# Reading the interface of a minibinder for a Burkholderiales integrase

The target is an integrase from Burkholderiales, and the sequence here may cover just one of its domains. Its site is mostly helical, with a few loop residues, and mixes charged and polar side chains with hydrophobic ones.

Target sequence: MITSIARWLGVGTAPRKRSSHKASLKDLAGIRNHLLQAIEDCLDQQALRLRKKIESARTPQELWMLRNDAFQLISQQHNQSVAAERINALIQIFEGWLEPKQLVRIK

Starting minibinder, 69 residues: PTEEQKARHRRIYELLSEAQERQFELQSALREAGILENGEAARAIRRLYEALTALSDVARDIVIADEQQ

Modelled complex:
């Protein structure tokens, strides 16, 4: 074991292939669709506004931030446990596009 | 608007996006600690969410309008 292991362990971050957020349009469409699916059973005015924001988002980071709105919406329609489950399931979709430390689970 | 003004608008939108992320983290922490069982706390954190969202929506519309110039 190397005594400089702290530098390698400090890199417990994602691989470098992870972008500087230059996702292709095909990749963004996939992320967008999963987020829309998480709220598909939410049908009020708040859901309509959120769908418009999701459709116009241009980066994985914008889509990730919109999970805040999705959590709130799903919590109101169902409960916080269902919202947490759905939002936490999205983490896999964002892997490779954001740093691992940004992909925080909701407990 | 000038390029400097457009840059200023983008910085405001970025600040609001950061504030929205911090508010979400705070809401999650308050919930985990059981504090949101207090009705005043629950209403306060909801008002904070609504205010940040309203400002962020305004800033977003401004940034979009800037890009169309």
């Amino acid at each position: 074991m190397i005594t400089s292991i702290a530098r390698w362990l400090g890199v417990g971050t994602a691989p470098r292939k992870r972008s500087s957020h230059k996702a292709s349009l095909k990749d963004l469409a996939g992320i967008r669709n999963h987020l829309l699916q998480a709220i598909e059973d939410c049908l009020d005015q708040q859901a309509l506004r959120l769908r418009k924001k999701i459709e116009s988002a241009r980066t994985p980071q914008e889509l990730w931030m919109l999970r805040n709105d999705a959590f709130q919406l799903i919590s109101q329609q169902h409960n916080q446990s269902v919202a947490a489950e759905r939002i936490n399931a999205l983490i896999q979709i964002f892997e490779g596009w954001l740093e691992p430390k940004q992909l925080v689970r909701i407990k | 608007p000038t390029e400097e003004q457009k840059a200023r608008h983008r910085r405001i939108y970025e600040l609001l996006s950061e504030a929205q992320e911090r508010q979400f983290e705070l809401q999650s922490a308050l919930r985990e600690a059981g504090i949101l069982e207090n009705g005043e706390a629950a209403r306060a954190i909801r008002r904070l969410y609504e205010a940040l969202t309203a400002l962020s929506d305004v800033a977003r519309d401004i940034v979009i309008a800037d890009e169309q110039q």

All structures and outcomes here come from predicting and scoring complexes, and none is measured. Each candidate is made from the best design so far, initially the starting minibinder, and compared with it. Swaps always name binder residues.

## 1. Q20I

Binder Q20, in helix 1, only grazes target M65 and N68. What follows from the swap Q20I?

The candidate is far inferior by the score and is set aside. It cannot be placed reliably on the target. A branched hydrophobic side chain may be a poor neighbour for target N68, though glutamine's faint contacts explain little.

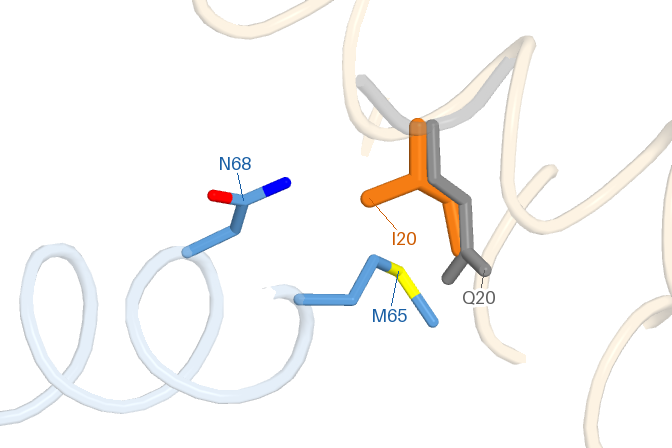
Q20I, overlaid on the earlier pose near target M65 and N68, with the old side chain gray, the new one orange and target residues blue. Here and below, any dashes link polar atoms that lie close in one sampled model; the discussion ignores those that don't recur across predictions.

## 2. R31K

Binder R31, in helix 1, rests against target Q80 and hydrogen-bonds to it. How does R31K fare?

By the score it is far inferior, so arginine stays. The predicted complex is uncertain. Since lysine keeps the positive charge, arginine's reach or its broad hydrogen-bonding group probably matters.

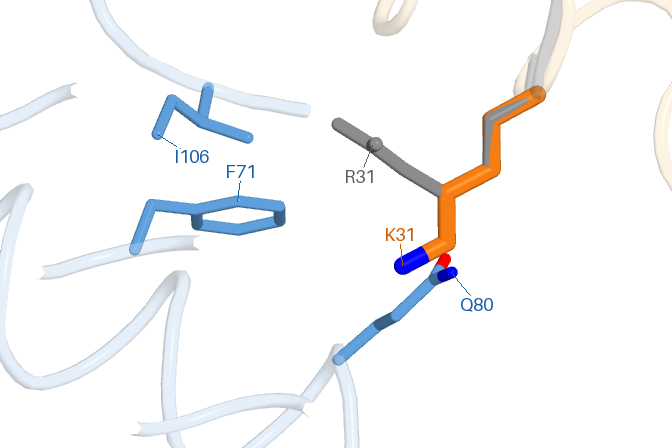
R31K, overlaid on the earlier pose, with target F71, Q80 and I106.

## 3. R31P

What happens when R31P replaces the same partner of target Q80 with proline?

This candidate is also far inferior by the score and is dropped. No dependable binding arrangement emerges. Proline cannot reproduce arginine's hydrogen bond and, lacking a backbone NH, may also distort helix 1.

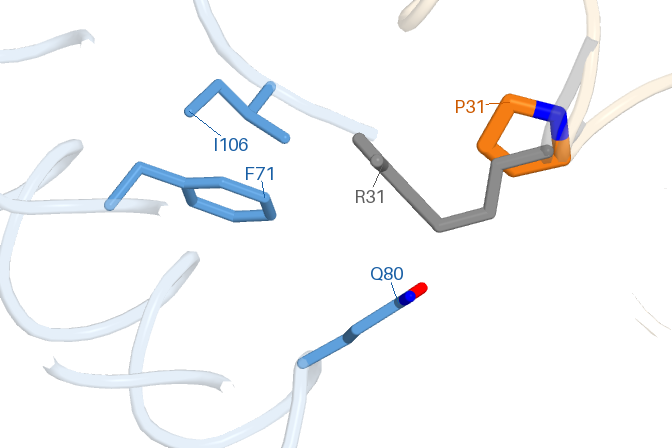
R31P in the earlier pose, beside target F71, Q80 and I106.

## 4. E21F and E32D

In helix 1, binder E21 forms a salt bridge with target R67 and a hydrogen bond with N68, while binder E32 lies against target K107. What do E21F and E32D do together?

The pair is inferior by the score, and neither swap is kept. The binder's placement is doubtful. Losing the charge opposite target R67 is a plausible cause, but the shorter side chain at 32 could contribute.

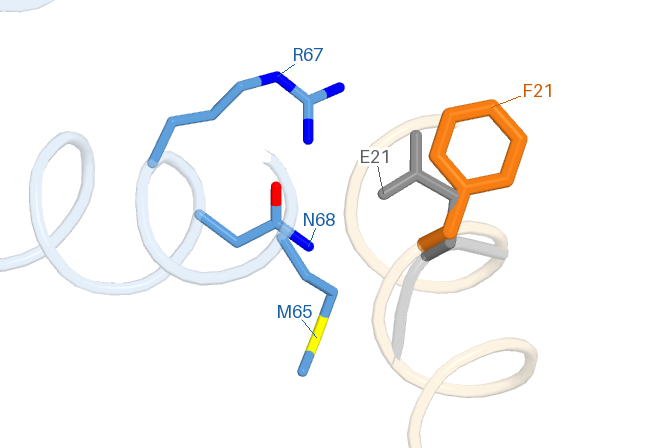
E21F, superimposed on the earlier pose, with target M65, R67 and N68.

## 5. Q27Y

Binder Q27, in helix 1, hydrogen-bonds to target Q72. How does Q27Y compare?

Tyrosine is inferior by the score, and glutamine remains. The model is too uncertain to assign new contacts. A large, rigid ring may be unable to put its hydroxyl where glutamine puts its amide.

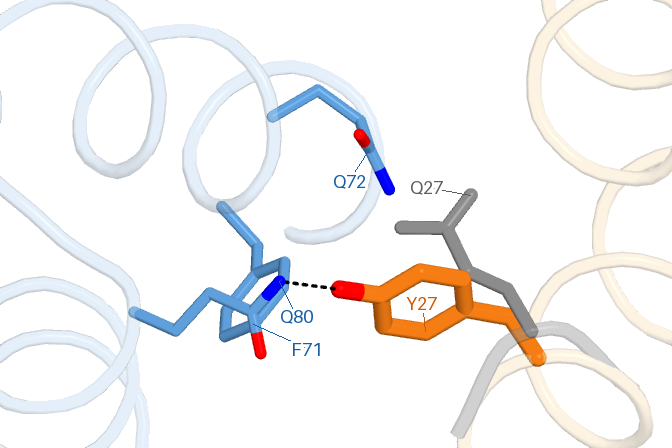
Q27Y with target F71, Q72 and Q80.

## 6. E21D and R31D

Binder E21 engages target R67 and N68, and binder R31 engages target Q80. What is the effect of E21D with R31D?

The result is far inferior by the score and is discarded. Prediction yields no trustworthy complex. Aspartate shortens the reach at 21 and reverses the charge at 31, and either change could be responsible.

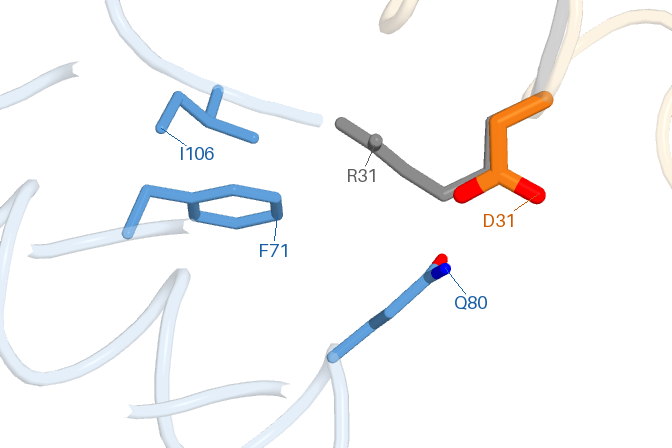
R31D, placed in the earlier pose, with target F71, Q80 and I106.

## 7. Q27T

Q27T puts a small polar residue where binder glutamine hydrogen-bonds to target Q72. Where does this candidate stand?

It is inferior by the score, leaving the starting sequence as the best design so far. Threonine makes no lasting contact with the target. Taken with Q27Y, this suggests that the position needs glutamine's particular length and hydrogen-bonding geometry.

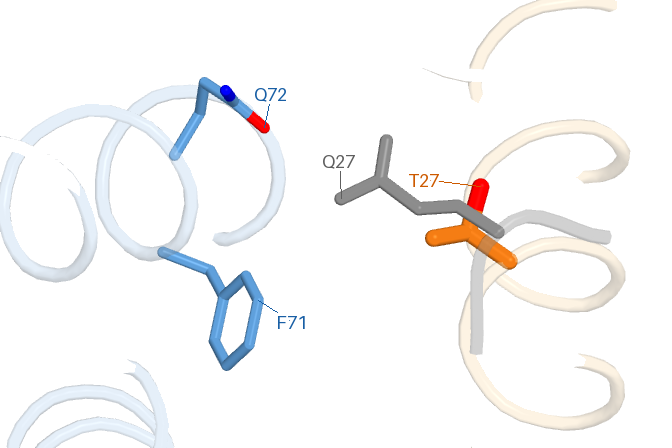
Q27T beside target F71 and Q72.

## 8. R60F

In helix 2, binder R60 hydrogen-bonds to target S56. What does R60F bring?

This candidate is far superior by the score and becomes the best design so far. The ring lies against target K52, K53 and S56. Nearby, binder S56 gains a hydrogen bond to target K53, binder D57 settles against target R49, and binder D61 forms a salt bridge with that arginine. Binder R31 loses its contacts with target Q80.

Phenylalanine probably suits the hydrocarbon stems of the lysines, and removing a positive charge may let helix 2 sit more comfortably against this basic patch.

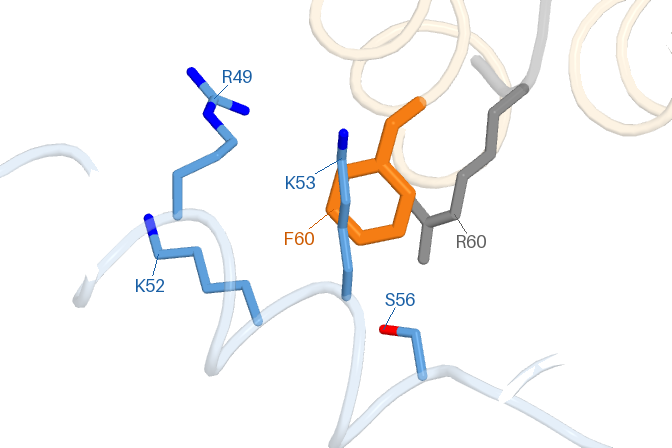
R60F with target R49, K52, K53 and S56.

## 9. E21Q

In the design carrying F60, binder E21 retains its salt bridge to target R67. How does E21Q perform?

By the score, the amide is inferior, so glutamate stays. Glutamine touches target M65 and hydrogen-bonds to R67. Because the two side chains are similar in size, the missing charge is the likely cost.

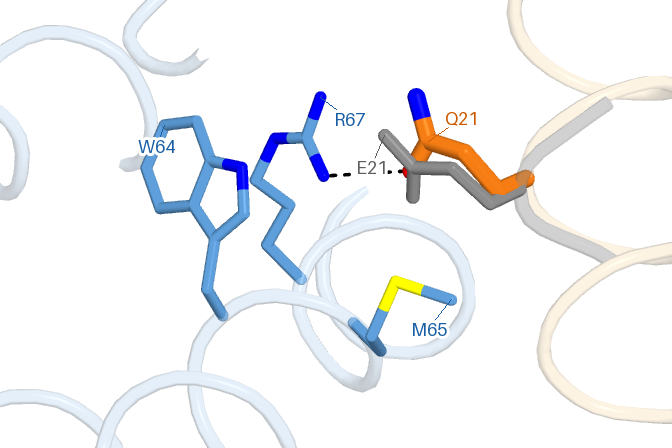
E21Q near target W64, M65 and R67.

## 10. E21M

What if E21M puts methionine in place of the glutamate paired with target R67?

The swap proves far inferior by the score and is not retained. Methionine merely brushes target R67 and N68. It offers neither glutamate's charge nor glutamine's hydrogen bond, which may explain the larger loss.

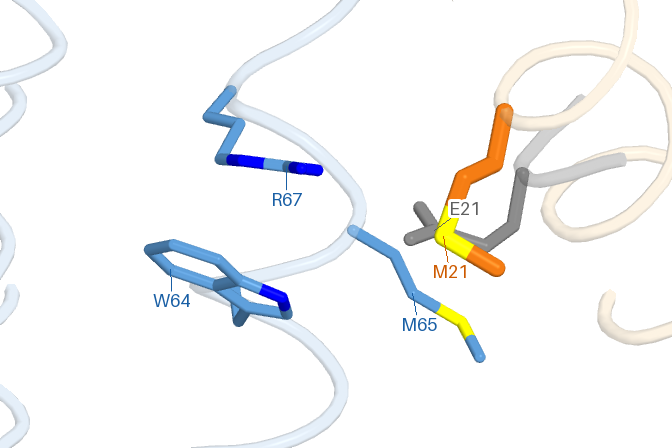
E21M with target W64, M65 and R67.

## 11. R31P and D57E

Binder R31 now only skims target I106 and K107. In helix 2, binder D57 lies against target R49 and forms a salt bridge with K53. What comes of combining R31P and D57E?

Far inferior by the score, this candidate goes no further. Its position on the target is unresolved. Proline, already costly alone, may disrupt the helix even when arginine's contacts are faint. The effect of D57E cannot be separated out.

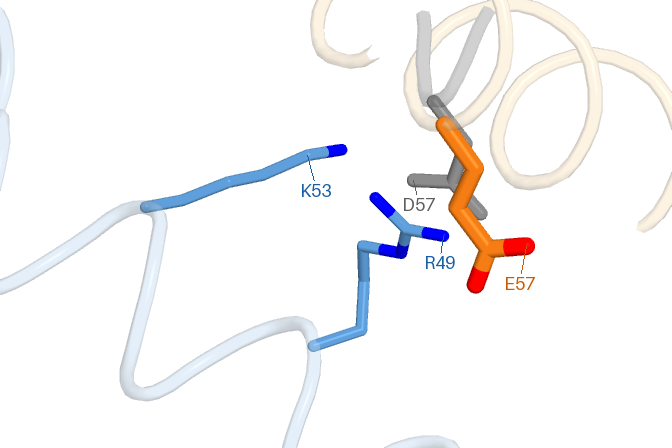
D57E, overlaid on the earlier pose, with target R49 and K53.

## 12. Q20K

Binder Q20 in helix 1 now has only glancing contact with target N68 and D69. What does Q20K do?

Lysine is far superior by the score, and K20 joins F60 in the best design so far. It forms a salt bridge with target D69 and a backbone hydrogen bond with N68. These likely outweigh the nearby positive charge of target K53. Isoleucine's side chain can make neither interaction, which fits its opposite outcome.

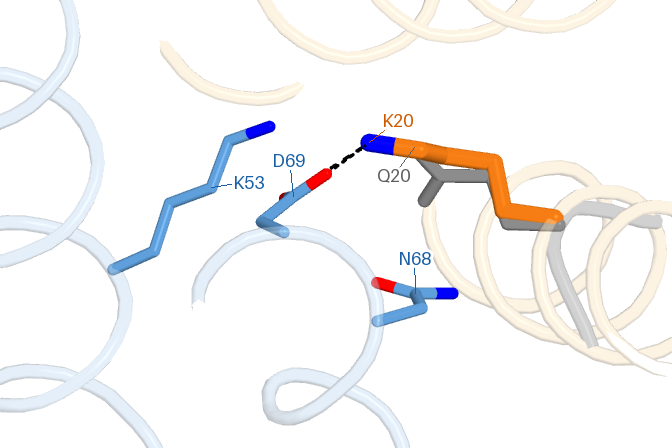
Q20K among target K53, N68 and D69.

## 13. S17W

Binder S17, in helix 1, scarcely reaches target M65. How does S17W turn out?

It is inferior by the score, and serine is kept. Tryptophan rests on target E62, binder R31 regains its hydrogen bond to target Q80, and binder R46 meets target Q76. These added contacts do not explain the decline.

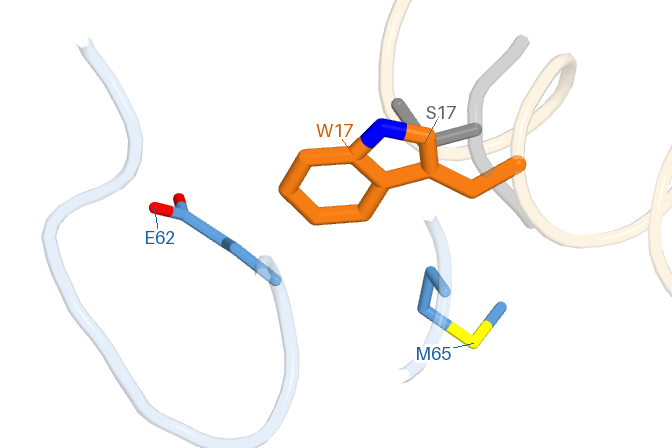
S17W beside target E62 and M65.

## 14. E21I

Binder E21 now leans on target M65 as well as pairing with R67. What is the result of E21I?

By the score the candidate is far inferior, so E21 remains. Isoleucine preserves the contact with target M65 but loses the salt bridge. As with methionine, hydrophobic contact appears to be a poor substitute for charge pairing.

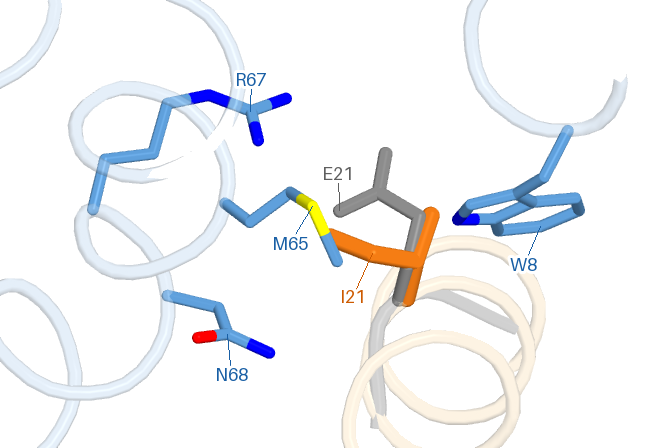
E21I, with the old binder overlaid on the new pose, near target W8, M65, R67 and N68.

## 15. E25L and S28L

Binder E25 and S28, both in helix 1, make no consistent contact with the target. What happens with E25L and S28L?

The pair is superior by the score, and both swaps enter the best design so far. Binder L28 sits against target I106, while binder L25 grazes target R67. Binder Q23 gains a hydrogen bond to target N68, and binder R31 bonds to target Q80 and the backbone of K107. Covering the hydrophobic I106 plausibly helps, but neither leucine is tested alone.

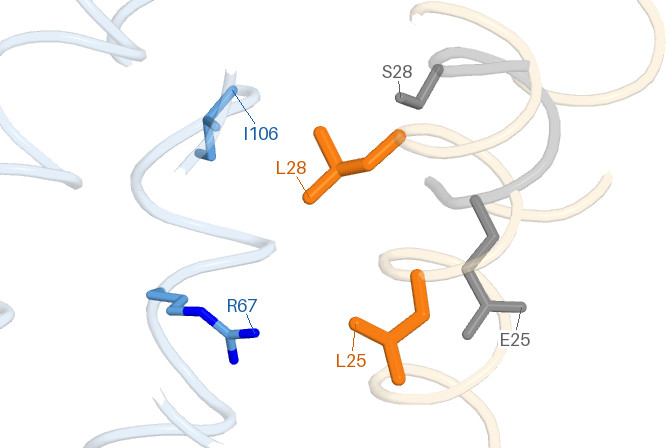
S28L and E25L with target R67 and I106.

## 16. D57N and F60L

In helix 2, binder D57 lies against target R49 and forms salt bridges with it and K53. Binder F60 covers target K52, K53 and S56. How do D57N and F60L compare?

Together they are far inferior by the score, and neither is adopted. The binder shifts, and its Q27 loses the hydrogen bond to target Q72. Binder N57 still touches target R49, making a backbone hydrogen bond there and another hydrogen bond to K53, but the salt bridges are gone. Binder L60 reaches only target K53. Lost charge, reduced packing or both may be to blame.

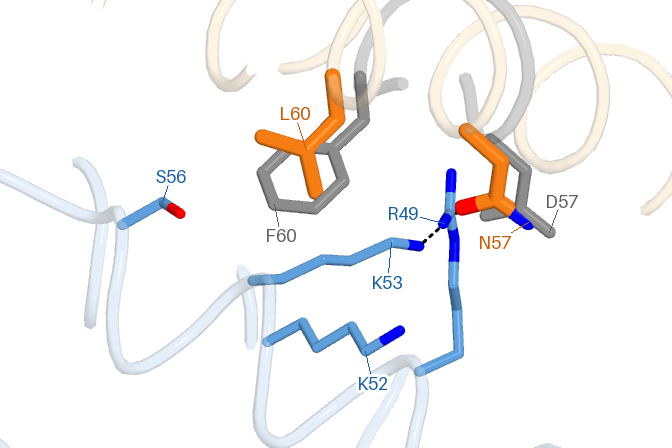
F60L and D57N with target R49, K52, K53 and S56.

## What this target wants from a binder

The best design overall carries Q20K, E25L, S28L and R60F. It is far superior to the start by the score, and its interface is predicted with confidence.

Final sequence: PTEEQKARHRRIYELLSEAKERQFLLQLALREAGILENGEAARAIRRLYEALTALSDVAFDIVIADEQQ

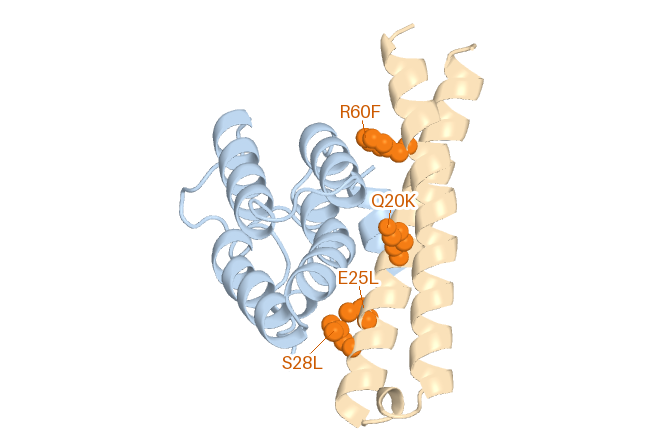
The whole final complex, with the target pale blue, the binder pale orange and side chains that differ from the start as orange spheres.

On binder helix 1, the predictions favor complementary charges: lysine at 20 for target D69 and glutamate at 21 for target R67. They also favor glutamine at 27 for target Q72 and arginine at 31 near target Q80 and K107. Leucines at 25 and 28 help as a pair, with the latter against target I106.

On helix 2, they favor phenylalanine at 60 across target K52, K53 and S56. Beside it, the best design has aspartates at 57 and 61 facing the basic patch of target R49 and K53. Binder F24, against target R67, N68, F71 and I106, and binder Y49, against target N68, D69 and Q72, supply further aromatic contacts, although neither is varied.

The predictions disfavor neutral residues at binder position 21, especially hydrophobic ones, along with isoleucine at 20, tryptophan at 17, tyrosine or threonine at 27, and lysine or proline at 31. Giving up the charge at 57 together with the ring at 60 is also expected to weaken binding greatly.